# Designing a minibinder against a Parasutterella phage baseplate plug family protein

Target sequence: MKTYEIPLNSFAEEFNVEIQGVNYLLRTKWNEPLQEWTLDIGRSENDWLIRNLALVAGENLLQQYEHLKLGFGLIVVTDGDEKADPTETNLGTDSHLIVVTND

Starting binder, 71 residues: RIMKRVITVDEEQLEVLLNDEEAVEKKAEELAEEAKANGKKPFSKETLKVILKTMVEFYESRKKKKEEEEQ

Predicted complex (target, then binder):
Amino acid sequence: MKTYEIPLNSFAEEFNVEIQGVNYLLRTKWNEPLQEWTLDIGRSENDWLIRNLALVAGENLLQQYEHLKLGFGLIVVTDGDEKADPTETNLGTDSHLIVVTND
Amino acid sequence: RIMKRVITVDEEQLEVLLNDEEAVEKKAEELAEEAKANGKKPFSKETLKVILKTMVEFYESRKKKKEEEEQ
């Protein structure tokens, strides 16, 4: 079993990433009212599978999405405080998006 | 964008970690010390423990689903 980090930045962006041989389109956004980062996961700009997934520390973020059969897990961890959510300015620096695969 | 590998744990080790919380603690310490030795910015022991626990939980869940499908 392997884990990987998806490099992120503290600004809204959209990018492709290959996970287990499958291309995904990821989009990060800062939600100002809720003070949180969100993640959209899709296969293309016309095929979004998950929208507004909150990037919060704790358990597997995809636990409620097992019906999609993505075959990987996602967690968020923050340097120095594993229970802390990413801040507006520390996404991708002190906070990390980790992919859990069964490779 | 390219993912960076963080941790690799084989199935034999995952079976050990599944049933032994103390082994999880020791493994996290080993991984943290290895990262320091290699000059990398290490995840803390506490962070690596969270990652390892998630790996173990993910392994257990997939193992149970595979058993159900074969029955």
């Amino acid at each position: 079993m392997k884990t990987y980090e998806i490099p992120l930045n503290s600004f809204a962006e959209e990018f492709n990433v290959e996970i287990q041989g499958v291309n995904y389109l990821l989009r990060t956004k800062w939600n100002e009212p809720l003070q949180e980062w969100t993640l959209d996961i899709g296969r293309s700009e016309n095929d979004w599978l998950i929208r507004n997934l909150a990037l919060v520390a704790g358990e597997n973020l995809l636990q409620q999405y097992e019906h999609l059969k993505l075959g990987f897990g996602l967690i968020v961890v923050t340097d120095g405080d594993e229970k802390a959510d990413p801040t507006e300015t520390n996404l991708g620096t002190d906070s990390h998006l980790i992919v859990v695969t069964n490779d | 964008r390219i993912m960076k590998r963080v941790i690799t744990v084989d199935e034999e080790q995952l079976e050990v970690l599944l049933n032994d919380e103390e082994a999880v603690e020791k493994k996290a310490e080993e991984l943290a010390e290895e990262a320091k030795a290699n000059g990398k910015k290490p995840f803390s022991k506490e962070t690596l423990k969270v990652i390892l626990k998630t790996m173990v939980e993910f392994y257990e869940s997939r193992k149970k689903k595979k058993e159900e499908e074969e029955q």

The binder's first strand pairs with the target's opening strand, from Met1 to Glu5. Just ahead of that strand, the binder reaches toward target Pro7, Phe15 and Val17, while its third helix lies across target Ile75, Val77 and Val100. All structures and outcomes here are computed, with the predicted interface judged in place of any measurement.

Each mutant is built on the best design so far and compared with it. Changes always refer to the binder.

## M3W, F43N, M55Q

Q: Binder Met3 rests on target Tyr4, Ile6, Val17, Ile19 and Val99, Phe43 on His96, and Met55 on the first three residues. Is M3W with F43N and M55Q worthwhile?

A: Probably not; binding is predicted to fall sharply. Trp3 and Gln55 gain hydrogen bonds to the target backbone, but Asn43 only grazes His96, and positions 55 and 58 lose target Met1. The new bonds may not repay the lost nonpolar packing.

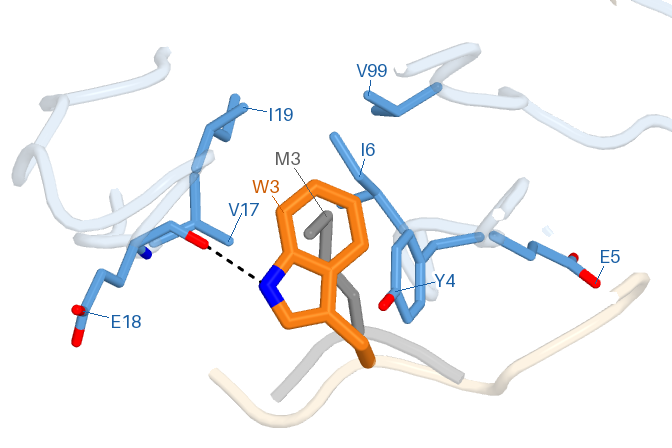
M3W beside target Tyr4, Ile6, Val17, Glu18 and Ile19, with the old side chain gray, the new one orange and the target blue. Throughout, dashed lines are the polar contacts of just the one model drawn; the text follows the consensus of the predictions, so the two can differ.

## R5P, K65A

Q: Binder Arg5 touches target Tyr4 near Lys2, and Lys65 forms a salt bridge with Glu66. Should I expect R5P and K65A to boost binding?

A: Yes, a boost is predicted, and both changes carry forward. Pro5 keeps Tyr4 without placing a positive charge near Lys2, which may outweigh the bridge that Ala65 gives up.

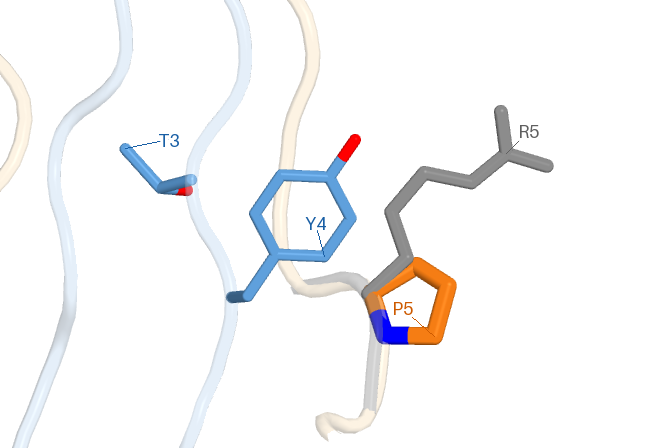
R5P beside target Thr3 and Tyr4.

## K4L, I7R, F43L

Q: Binder Lys4 and Ile7 pair with the target backbone at Glu5 and Thr3, and Phe43 meets His96. Is the K4L, I7R, F43L mutant better, worse or the same?

A: Much worse, by prediction. The strand pairing survives, but Leu43 leaves His96, and binder Glu46 sits near the like-charged target Glu82. These shifts do not clearly explain so large a drop.

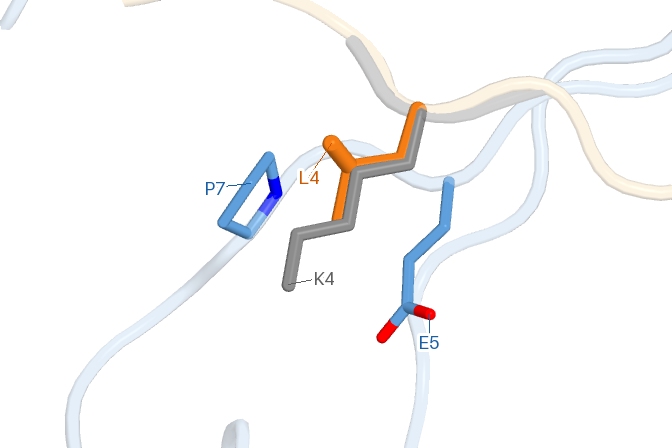
K4L beside target Glu5 and Pro7.

## N19G, P42R, R62Q

Q: Binder loop residues Asn19 and Pro42 have no lasting target contact, while Arg62 lies against Asn102. Do N19G, P42R and R62Q make the binder less sticky?

A: No, it is predicted to become stickier, and all three carry forward. Gly19 stays off the target and Gln62 just brushes Asn102. New salt bridges, from Arg42 to target Glu5 and from binder Glu69 to target Lys69, plausibly contribute.

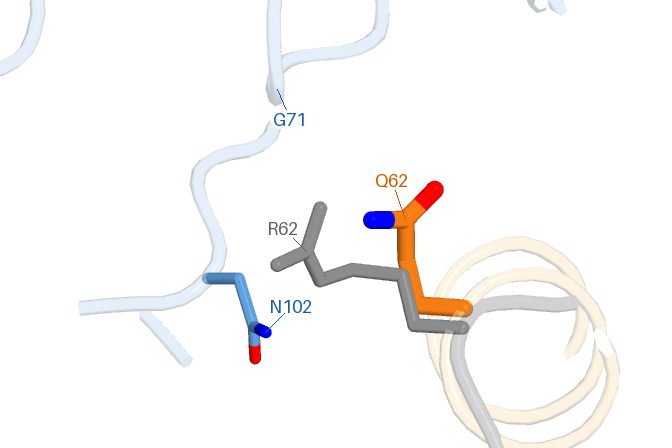
R62Q beside target Gly71 and Asn102.

## I7V, V9I, F43H

Q: Binder Ile7 and Val9 bond to the backbone of target Thr3 and Met1, and Phe43 touches His96. Are I7V, V9I and F43H worth making?

A: Probably not; weaker binding is predicted. All three keep their partners, so the cause is unclear, although the salt bridge to target Lys69 disappears.

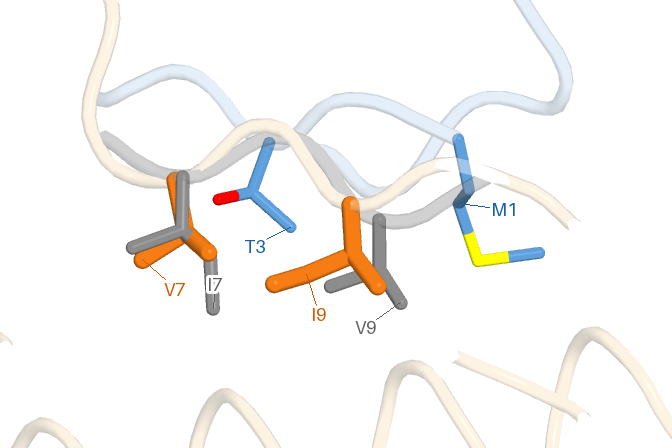
I7V and V9I beside target Met1 and Thr3.

## V9I, F43H, T47A

Q: Binder Val9 pairs with target Met1, Phe43 meets His96, and Thr47 rests on Val77. Should V9I, F43H and T47A strengthen binding?

A: No, expect a decline. His43 adds a hydrogen bond to target Glu5 and Ala47 keeps Val77, but contacts with target Gly73 and Lys69 go. V9I and F43H, shared with the previous mutant, are possible causes.

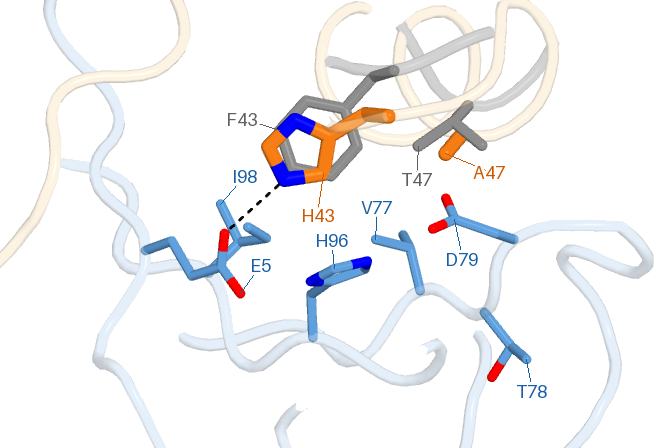
F43H and T47A beside target Glu5, Val77, Asp79 and His96.

## I2W, F43T

Q: Binder Ile2 skims target Pro7, and Phe43 leans on His96. How does the I2W, F43T mutant compare with the best design so far?

A: It is predicted to be worse. Trp2 gains little and Thr43 loses the target, so the missing ring contact may matter here.

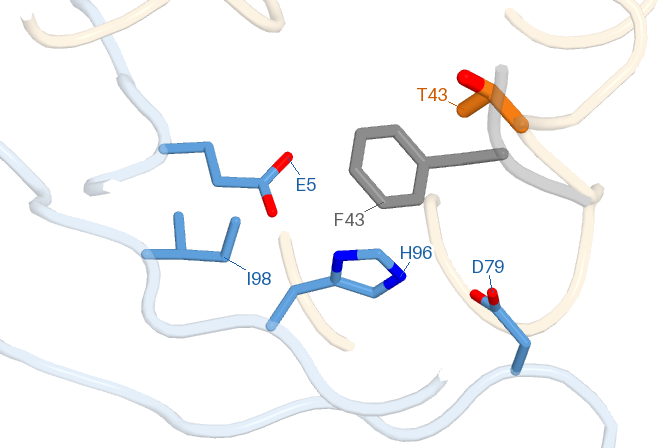
F43T with target Glu5, Asp79, His96 and Ile98.

## K4R, R42K

Q: Binder Lys4 touches target Glu5 and Pro7, and Arg42 bridges to Glu5. Do K4R and R42K loosen the binder's grip?

A: No, the predicted grip is about equal, so neither is kept. Both swaps preserve charge and contacts, suggesting that either basic residue serves.

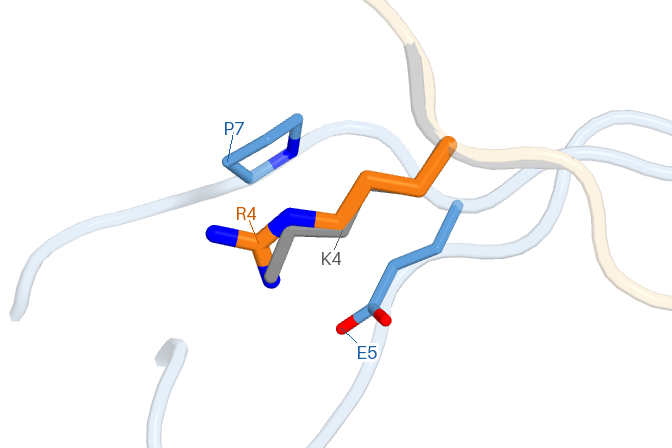
K4R beside target Glu5 and Pro7.

## P5M, I51F, M55V

Q: Binder Pro5 touches target Tyr4, Ile51 touches Thr3, and Met55 spans Met1, Thr3 and Val100. Would P5M, I51F and M55V pay off?

A: Probably not; a large loss of binding is predicted. Met5 keeps Tyr4 and Phe51 adds Ile75 and Ile98, but Val55 loses Thr3. A bulky ring beside a shortened side chain may seat the helix poorly.

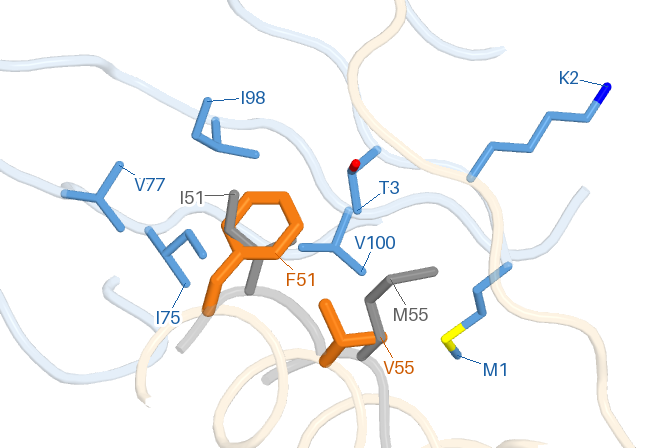
M55V and I51F beside target Met1, Thr3, Ile75, Ile98 and Val100.

## K4D, T54F, F58H

Q: Binder Lys4 meets target Glu5 and Pro7, Thr54 meets Ile75, and Phe58 covers Met1, Phe72, Gly73 and Val100. Will K4D, T54F and F58H boost binding?

A: No, expect little change. Phe54 spreads over more of the target and His58 hydrogen-bonds to Gly71 and Asn102, but Asp4 sits near the like-charged Glu5. Gains and losses may cancel.

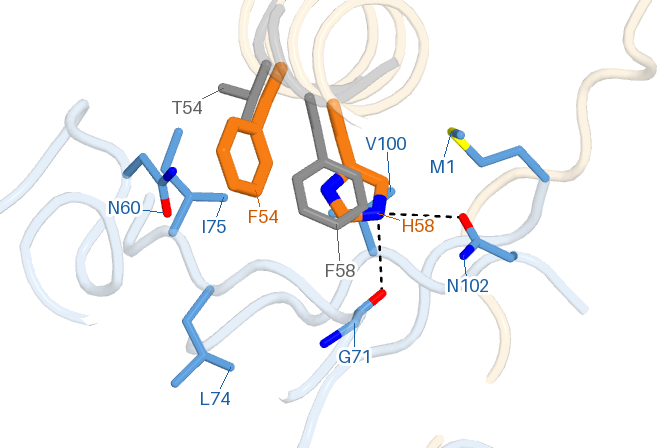
F58H and T54F beside target Met1, Gly71, Ile75, Val100 and Asn102.

## R1K, M3Q, M55I

Q: Binder Arg1 engages target Pro7, Glu13, Phe15 and Asn16. Met3 fills the patch around Ile19 and Val99, and Met55 reaches Val100. Is R1K with M3Q and M55I better, worse or the same?

A: Far worse, by prediction. Lys1 keeps most contacts, but Gln3 loses Ile19 and Val99, and Ile55 loses Val100. The methionines' flexible, nonpolar reach probably suits these spots.

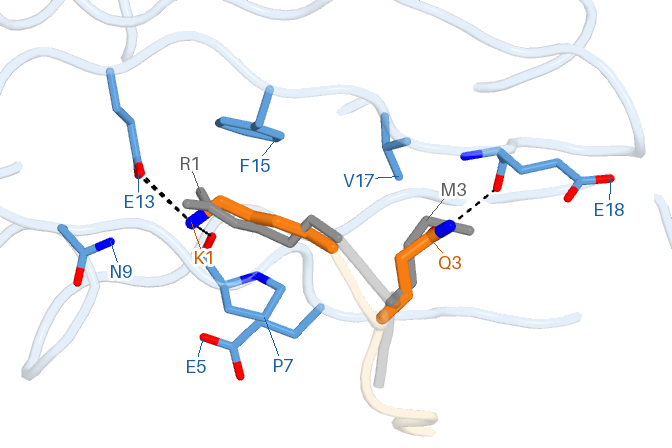
M3Q and R1K beside target Pro7, Glu13, Phe15, Val17 and Glu18.

## R1W, I2Y

Q: Binder Arg1 bridges to target Glu13 and pairs with Asn16, while Ile2 grazes Pro7. Do R1W and I2Y reduce stickiness?

A: Yes, a reduction is predicted. Trp1 adds Val17 but gives up Glu13 and Asn16, and Tyr2 adds nothing. Aromatic packing seems a poor substitute for those polar links.

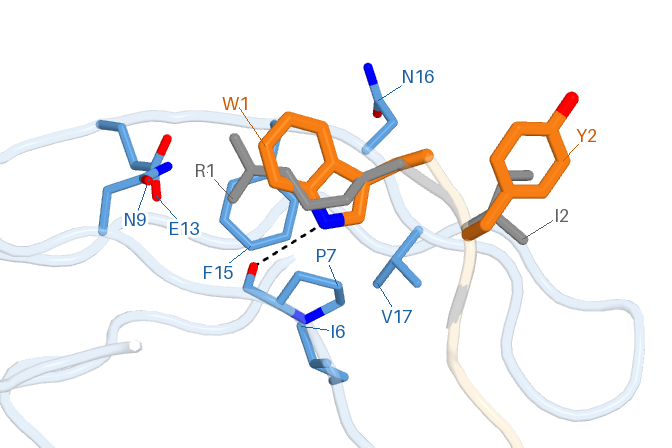
R1W and I2Y beside target Pro7, Glu13, Phe15, Asn16 and Val17.

## R1P, L14M, F43S

Q: Binder Arg1 bonds to target Pro7, Glu13 and Asn16, Leu14 touches Met1, and Phe43 touches His96. Are R1P, L14M and F43S worth it?

A: Probably not; binding is predicted to weaken. Met14 keeps its partner, but Pro1 makes none of those bonds and Ser43 leaves the target. Either loss could contribute.

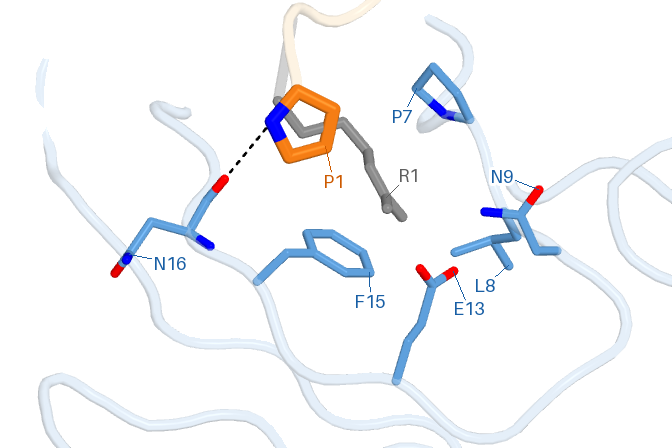
R1P with target Pro7, Glu13, Phe15 and Asn16.

## T8V, F58Y

Q: Binder Thr8 rests on target Lys2, and Phe58 on the patch around Phe72. Can I expect more binding from T8V and F58Y?

A: No, about the same is expected. Both keep their contacts, suggesting that removing one hydroxyl and adding another matters little here.

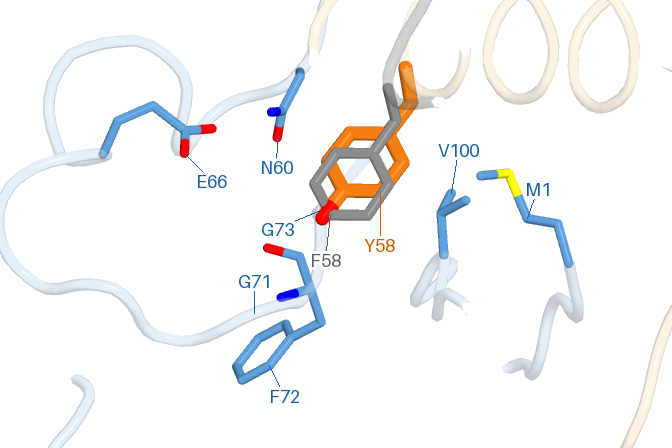
F58Y beside target Met1, Phe72, Gly73 and Val100.

## V6A, I51L, F58W

Q: Binder Val6 lies along target Thr3, Tyr4 and Glu5, Ile51 touches Thr3, and Phe58 sits by Phe72. Where does the V6A, I51L, F58W mutant stand?

A: It is predicted to be much worse. Trp58 touches more of the target, but Ala6 loses Glu5 and Leu51 trades Thr3 for Val77 and Ile98. Looser packing on the target's opening strand may be responsible.

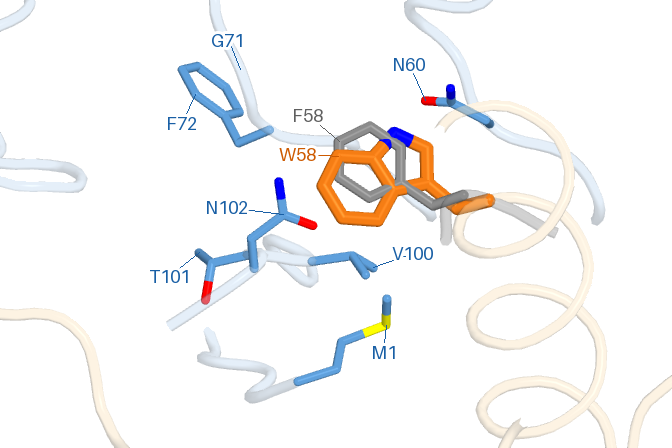
F58W beside target Met1, Gly71, Phe72, Val100, Thr101 and Asn102.

## I2L, K4R

Q: Binder Ile2 brushes target Pro7, and Lys4 meets Glu5 and Pro7. Is the binder less sticky with I2L and K4R?

A: No, it is modelled as about equally sticky. Leu2 stays peripheral, and Arg4 adds a salt bridge to Glu5, perhaps redundant with the one from binder Arg42.

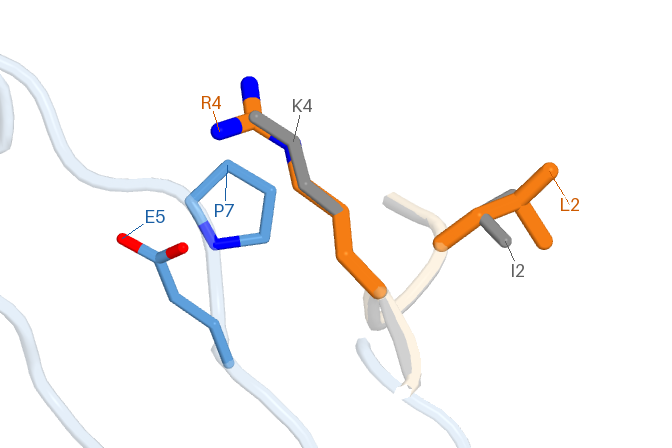
K4R and I2L beside target Glu5 and Pro7.

## F43L, I51N, F58L

Q: Binder Phe43 touches target His96, Ile51 touches Thr3, and Phe58 covers Met1, Phe72, Gly73 and Val100. Are F43L, I51N and F58L a good trade?

A: Not for binding; little change is expected. Leu43 leaves the target and Leu58 loses Gly73. Asn51 hydrogen-bonds to Thr3 and binder Arg42 gains a bridge to Asp79, which may compensate.

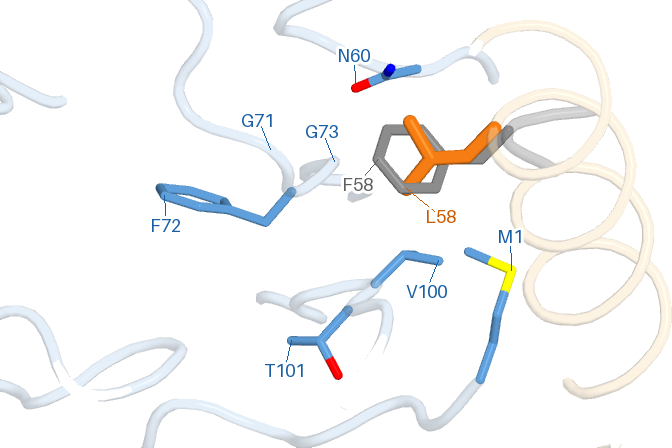
F58L with target Met1, Phe72, Gly73 and Val100.

## P5E, R42F, I51K

Q: Binder Pro5 rests on target Tyr4, Arg42 bridges to Glu5, and Ile51 touches Thr3. Should P5E, R42F and I51K improve binding?

A: No, expect a steep decline. The new Glu5 of the binder keeps Tyr4, but Phe42 loses the bridge and Lys51 leaves Thr3 for Val77. A charge against that nonpolar residue is probably costly.

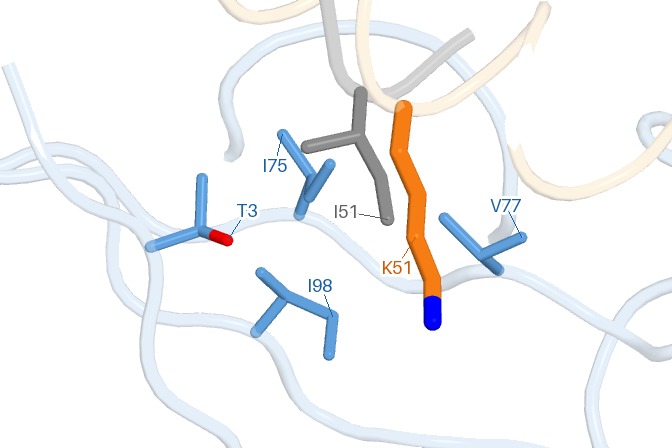
I51K with target Thr3, Ile75, Val77 and Ile98.

## What this target wants

The best design carries R5P, N19G, P42R, R62Q and K65A. It is predicted to bind better than the start, with a confidently modelled interface.

Final sequence: RIMKPVITVDEEQLEVLLGDEEAVEKKAEELAEEAKANGKKRFSKETLKVILKTMVEFYESQKKAKEEEEQ

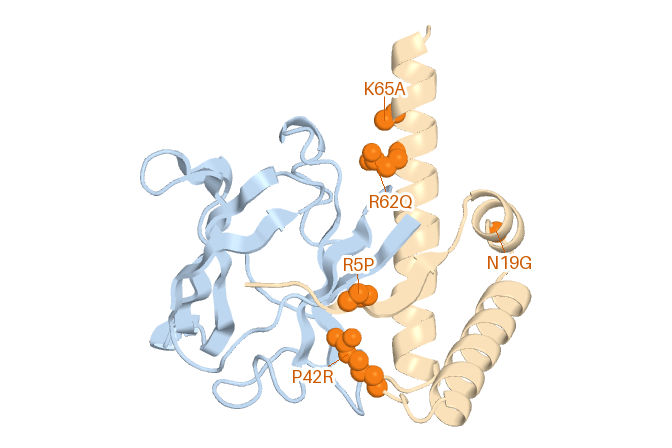
The final complex, with the target pale blue, the binder pale orange and the side chains that differ from the start as orange spheres.

Every mutant combines changes, so single-position lessons are inferences. The predictions favor a binder strand at positions 4 to 9 paired with the target's opening strand, with Val6 packed against it and no positive charge at position 5. They favor arginine at position 1 for target Glu13, a basic residue at 42 for target Glu5, and methionines at 3 and 55 for the nonpolar patches around target Ile19 and Val100.

Position 51 does best with a modest side chain touching target Thr3, such as isoleucine or asparagine. Phenylalanine is the safest choice at 43, though not indispensable, while 58 accommodates tyrosine, histidine or leucine alongside other changes.

The predictions argue against replacing the two methionines together, removing the charge at position 1, or putting bulk or charge at 51. Extra contacts alone do not ensure a predicted gain.